User: The target is a CENP-V/GFA domain-containing protein from Aspergillus.

Target sequence: MPYIGQCNCASVRISLPQPPANSVICHCTNCKKAGGGLFSVNYLVDENDMTVEDPNEVKKVYQDPNTRSGNKISRHFCSSCGSPLYTLTPGRPGKAFLKAPLFESIAPPSMAVFEEKQEAWAKVHL

Starting minibinder: MEGLRLVGASLNEDTGAALFRLRDEDGNIELYDVPEDEREAFLEELAKYDPQAADNHAFMFIF

Predicted starting complex, target first:
Amino acid sequence: MPYIGQCNCASVRISLPQPPANSVICHCTNCKKAGGGLFSVNYLVDENDMTVEDPNEVKKVYQDPNTRSGNKISRHFCSSCGSPLYTLTPGRPGKAFLKAPLFESIAPPSMAVFEEKQEAWAKVHL
Amino acid sequence: MEGLRLVGASLNEDTGAALFRLRDEDGNIELYDVPEDEREAFLEELAKYDPQAADNHAFMFIF
């Protein structure tokens, strides 16, 4: 049964063949800025498993050079509503970091990274 | 390391050391403070028992 998500305006739809078993939380500063929240929630998926439907061609890419690794991270987002969609990196060819909040049913996180960046007043319990 | 699952990671940006939080079969947390030069070997060993951890650690080192 396919697992289908969309950006806030529904212009971009992204589907996977099945829902992932778990997600990963990232507390890094770039994730906070990109999404406007305290952390990002991501599925690490094979890029070939994602079907991206963008009939109005509103998906855009920000090439983010501000990284620890020196990699330029490709942040895909909806230019109509601002929703972050997924991130690609040369450090993980063929994989995508898909934003779990695009989907109504979000798999629970199995781990969190950059926990040193977690705000002291808002704790995630894993 | 059998039966342990990686549930959290922190990075010391000054030293490169990582603090890994692993959960055992009883739900208890074990902490592993791993120097920068030992991080890759630690994660390779963990991947034998928690393959998702090998994929997920990329978040710490690709951003």

Advisor: All structures and binding effects here are predictions from computer-generated interfaces, not measurements.

User: The first design makes R21Y and R23W. The binder's R21 forms a salt bridge with target E115, and its R23 hydrogen-bonds to the backbone of target L126. Is this bad news for predicted binding?

Advisor: Yes, very bad news. No reliable bound structure emerges. Aromatic rings cannot replace arginine's positive charge, a plausible cause, though the substitutions cannot be separated.

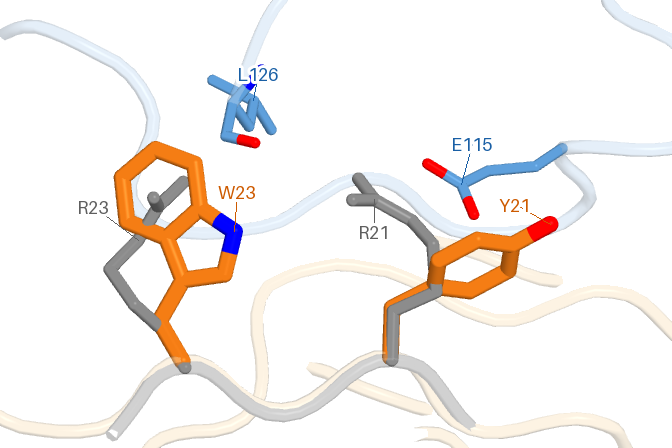
R21Y and R23W near E115 and L126, overlaid on the earlier pose, with old side chains gray, new ones orange and target residues blue. Throughout, dashed lines are the polar contacts of just the one model drawn; a bond that most other predictions lack is treated as absent in the text.

User: Next are A9L, R21H and F63L. A9 pairs with the backbone of target A112, F114 and E115, R21 bridges to E115, and F63 touches target R68 and I73. True or false: predicted binding falls below that of the template, our best design so far.

Advisor: True, it falls. The placement is again uncertain, and losing R21 is the shared suspect.

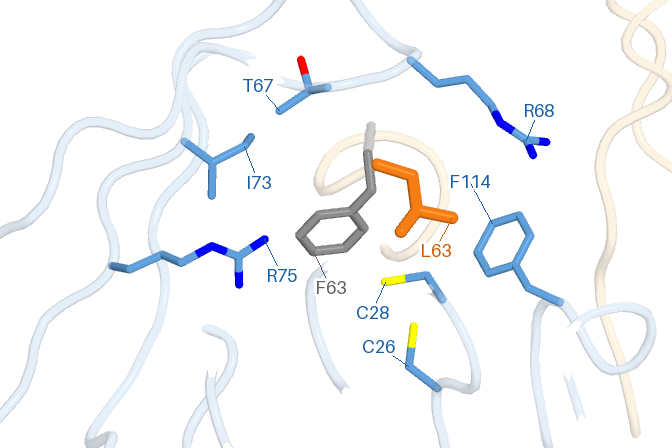
F63L with target R68, I73 and F114.

User: Take A9I, S10W and E13W. A9 makes those backbone bonds, S10 grazes target E115 and E116, and E13 pairs with target K117 beside the like-charged E116. Is predicted binding better, worse or the same?

Advisor: About the same. I9 keeps the bonds and adds packing on target M111 and V113. Both tryptophans lie against the target, and W13 hydrogen-bonds to E116. These gains may merely offset the lost salt bridge.

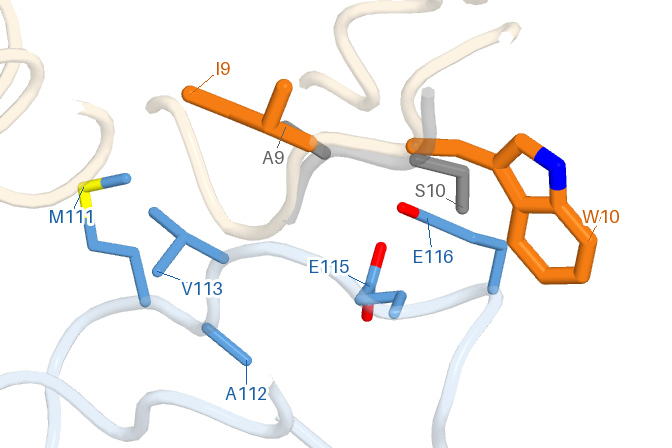
A9I and S10W along target M111 to E116.

User: R23 bonds to target L126, Q52 bonds to target N22, and N56 rests on target V24 and M111. What's the predicted verdict on R23V, Q52E and N56R?

Advisor: Unfavorable: weaker binding. V23 loses contact and E52 only brushes N22. R56 leaves V24 but bonds to target S110, apparently too little compensation.

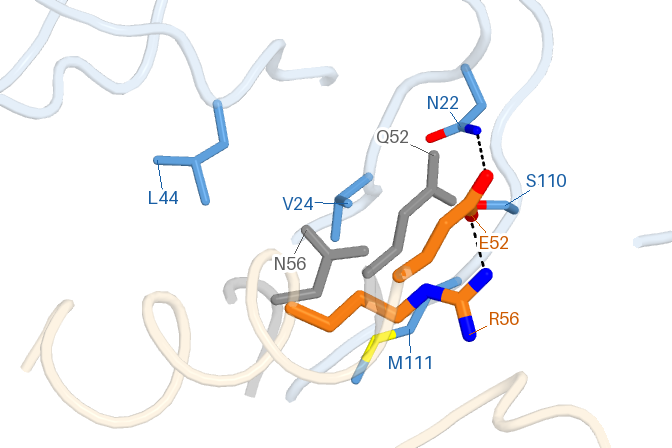
N56R and Q52E near target N22, V24, S110 and M111.

User: Besides R21's bridge to target E115, the binder's A54 backbone bonds to target R92. Do R21M and A54E sacrifice predicted strength?

Advisor: Yes, heavily, and no dependable pose remains. Methionine is long and flexible but uncharged, suggesting that position 21 needs the charge, although A54E may contribute.

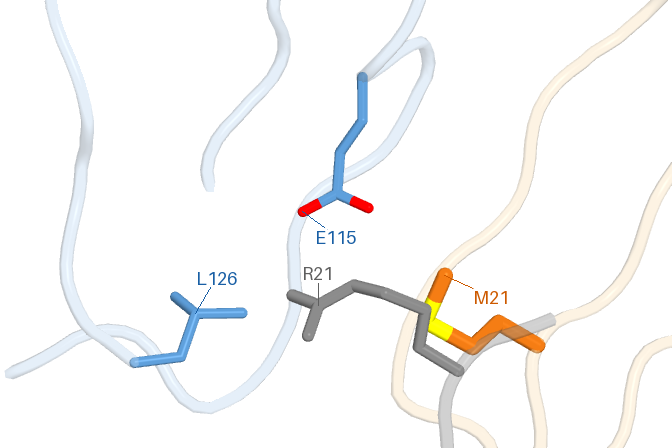
R21M near target E115 and L126.

User: V7 pairs with target A112's backbone, S10 skims target E115 and E116, and F63 touches target R68 and I73. Are V7I, S10F and F63L bad news in the model?

Advisor: Yes, predicted binding weakens. I7 and L63 keep the old contacts, and F10 leans on both glutamates. However, binder A54 and A58 lose target R92, and D55 loses target L44, so a poorer helix fit may be responsible.

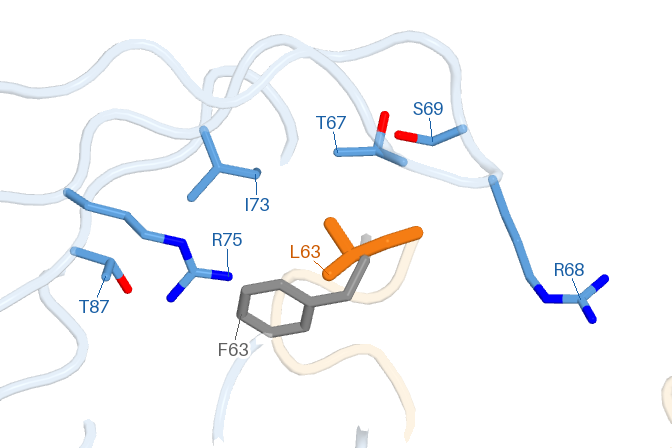
F63L near target R68, S69 and I73.

User: M60 sits against target V113 and F114, and I62 against target T89 and F97. True or false: M60A with I62Y lowers predicted binding.

Advisor: False; it is about the same. Neither new residue keeps a consistent contact, suggesting that the old packing is dispensable in this template.

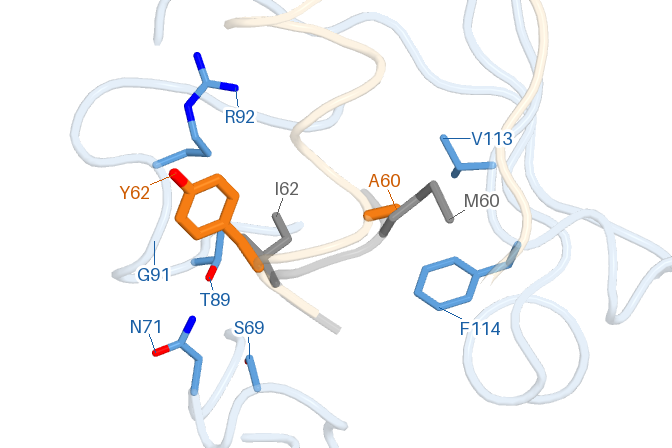
M60A and I62Y near target T89, R92, V113 and F114.

User: D55 touches target L44, while F59 lies on target V24, N42, F97 and V113. Is the D55E, F59M design predicted to be better, worse or the same?

Advisor: Better, and it becomes the template. E55 forms a salt bridge with target K95, and M59 keeps the old partners while adding target C26. Glutamate's extra reach and methionine's adaptable fit to a largely hydrophobic patch could each help.

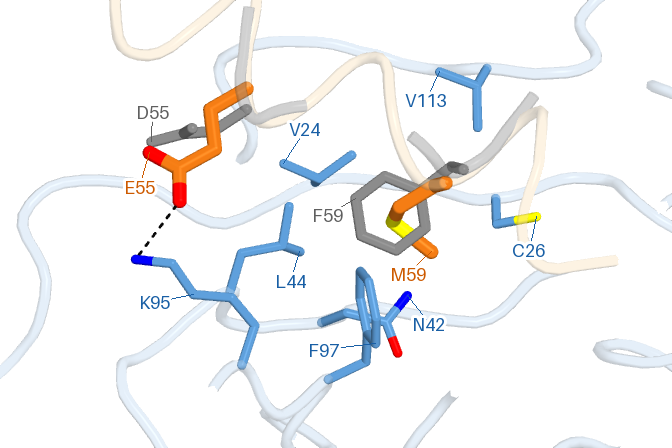
D55E and F59M with target V24, C26, K95 and F97.

User: L6 rests on target M111, and R23 bonds to target L126. What's the computed verdict on L6I with R23V?

Advisor: Unfavorable: much weaker binding. I6, branched nearer its backbone, hardly reaches M111, and valine has no side-chain donor for L126. Either loss could matter.

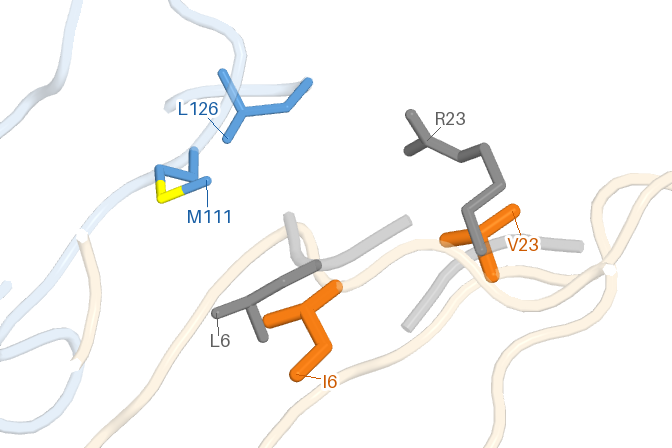
L6I and R23V near target M111 and L126.

User: R21 and E55 bridge to target E115 and K95 respectively, and A53 grazes target M111. Do R21Y, A53H and E55Q sacrifice predicted strength?

Advisor: Yes, severely. The model cannot place the binder reliably. Removing the charges behind both bridges is a likely explanation.

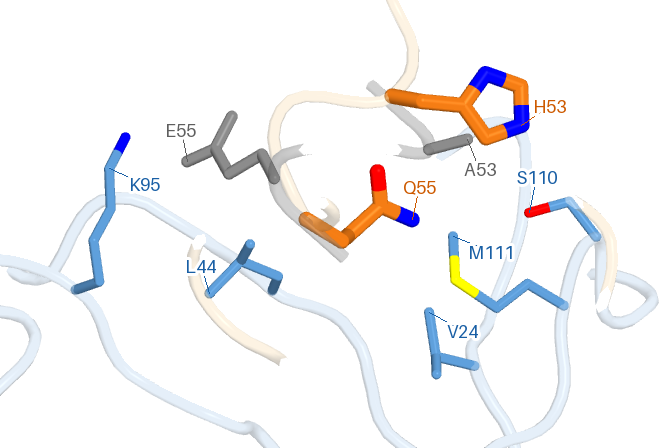
E55Q and A53H near target L44, K95 and M111.

User: I62 now touches target I73 and F97. F63 lies on target C28, N30 and F114, with a backbone bond to target R68. Are I62H and F63L bad news for predicted binding?

Advisor: No, good news, and this becomes the template. H62 makes backbone hydrogen bonds with target S69, N71 and T89 and rests against G91 and R92. L63 bonds to S69 and takes over the I73 and F97 surface, also touching T89. E55 loses K95, yet the rearranged tail seems to compensate. F63L appeared in weaker designs earlier, so its value probably depends on its neighbors.

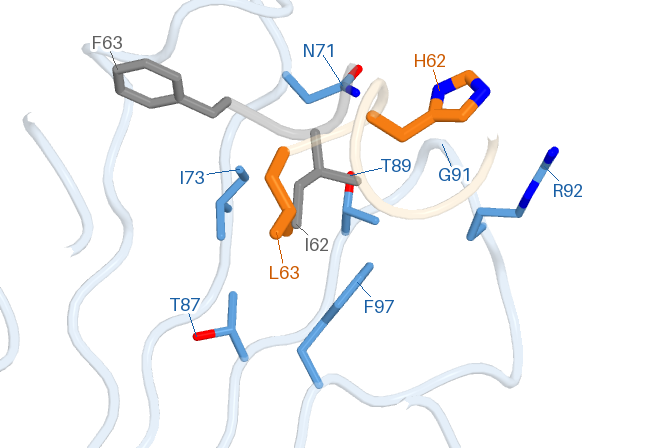
I62H and F63L with target N71, I73, T89 and F97.

User: R21 still bridges to target E115, and I29 brushes target L126. True or false: R21H with I29L lowers predicted binding.

Advisor: True, by a large margin. H21 hydrogen-bonds to E115, L29 loses contact, and binder F61 leaves target R68. Shorter, mostly neutral histidine appears a poor stand-in for arginine.

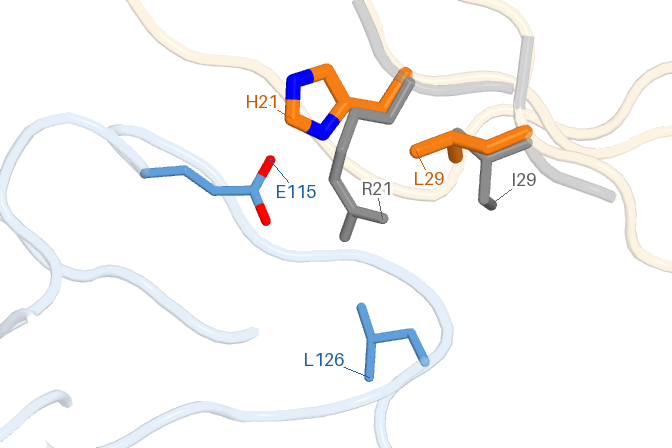
R21H and I29L near target E115 and L126.

User: Consider A9K, I29R and L63A. A9 pairs with the target backbone, I29 skims target L126, and L63 covers target I73, T89 and F97. Is predicted binding better, worse or the same?

Advisor: Far worse. K9 keeps its backbone bonds and R29 makes no lasting contact. A63 retains S69 and F97 but loses I73 and T89, while binder E55 and F61 lose target R92 and R68. Alanine is probably too small, though it is not tested alone.

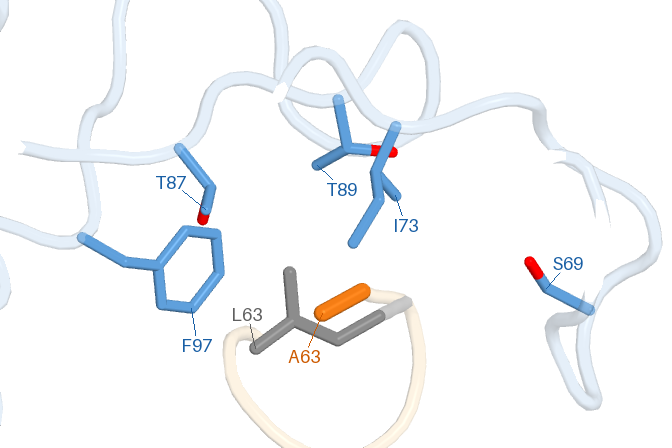
L63A with target S69, I73, T89 and F97.

User: A9 bonds along target A112, F114 and E115, and L11's backbone bonds to target E116. What's the predicted verdict on A9I with L11N?

Advisor: Indifferent: no real change. The main strand pairing survives, and N11 adds a side-chain bond to E116. Such an exposed bond may gain little over bonding to water.

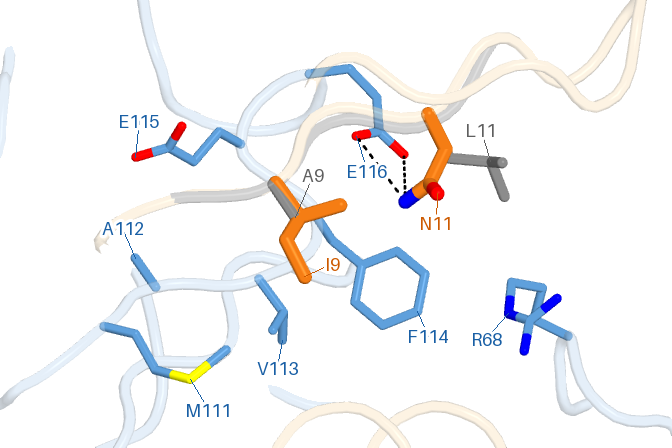
A9I and L11N near target A112 to E116.

User: A18 has no regular target contact, A53 grazes target M111, and A58 grazes target R92. Do A18V, A53G and A58S sacrifice predicted strength?

Advisor: No, it improves, making this the template. S58's hydroxyl hydrogen-bonds to R92, while V18 stays clear of the target and G53 remains peripheral. Binder L11 and N56 gain packing on target F114 and M111. The serine bond is a plausible contributor, but nothing isolates it.

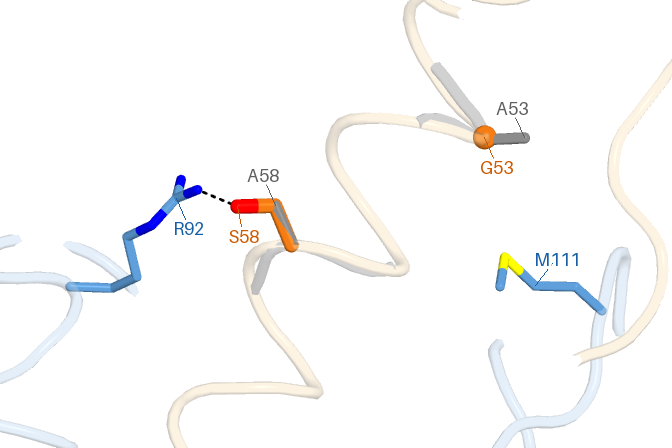
A58S and A53G near target R92 and M111.

User: A9 pairs with the target backbone, and E13 sits by target E116 and K117. Are A9S and E13G bad news for predicted binding?

Advisor: No, neither good nor bad. S9 keeps the pairing and G13 loses contact. Giving up attraction to K117 may be balanced by relieving repulsion from E116.

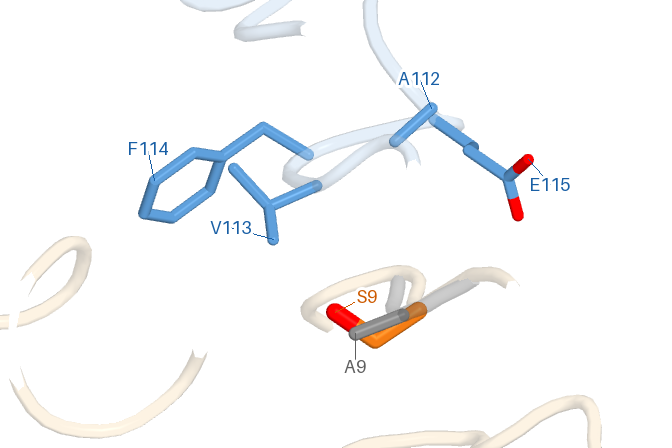
A9S with target A112 to E115.

User: Which design is best overall, and what does this target want?

Advisor: The best carries A18V, A53G, D55E, A58S, F59M, I62H and F63L. Its modelled interface is confident, and its predicted binding far exceeds the starting design's.

Final minibinder: MEGLRLVGASLNEDTGAVLFRLRDEDGNIELYDVPEDEREAFLEELAKYDPQGAENHSMMFHL

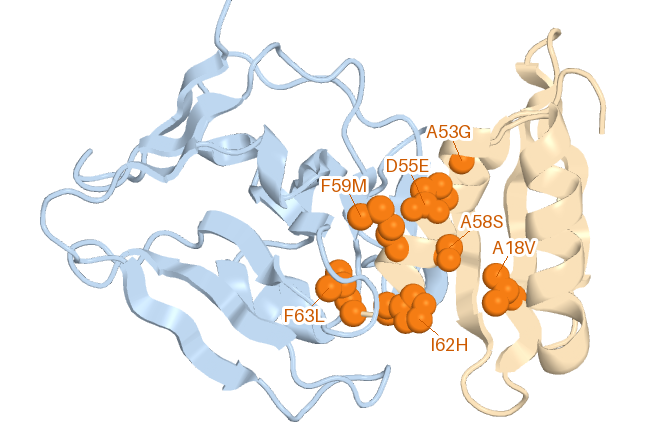
The final complex, with the target pale blue, the binder pale orange and changed side chains as orange spheres.

The predictions favor a binder strand pairing with target A112 to E116 through positions 7, 9 and 11. These are backbone bonds, and position 9 tolerates isoleucine or serine. Beside them, keep L6 on target M111, R21 paired with target E115, and R23 reaching target L126.

On the helix, they favor flexible hydrophobic residues at 59 and 60 over the target's V24, L44 and F97 surface, with E55 and a small polar S58 near target R92. At the tail, they favor H62 along the target loops together with L63 on target I73, T89 and F97.

Avoid replacing either arginine or shrinking L63 to alanine: every such design has weaker predicted binding, though always alongside other substitutions. Extra bulk at positions 10 and 13 brings no predicted gain.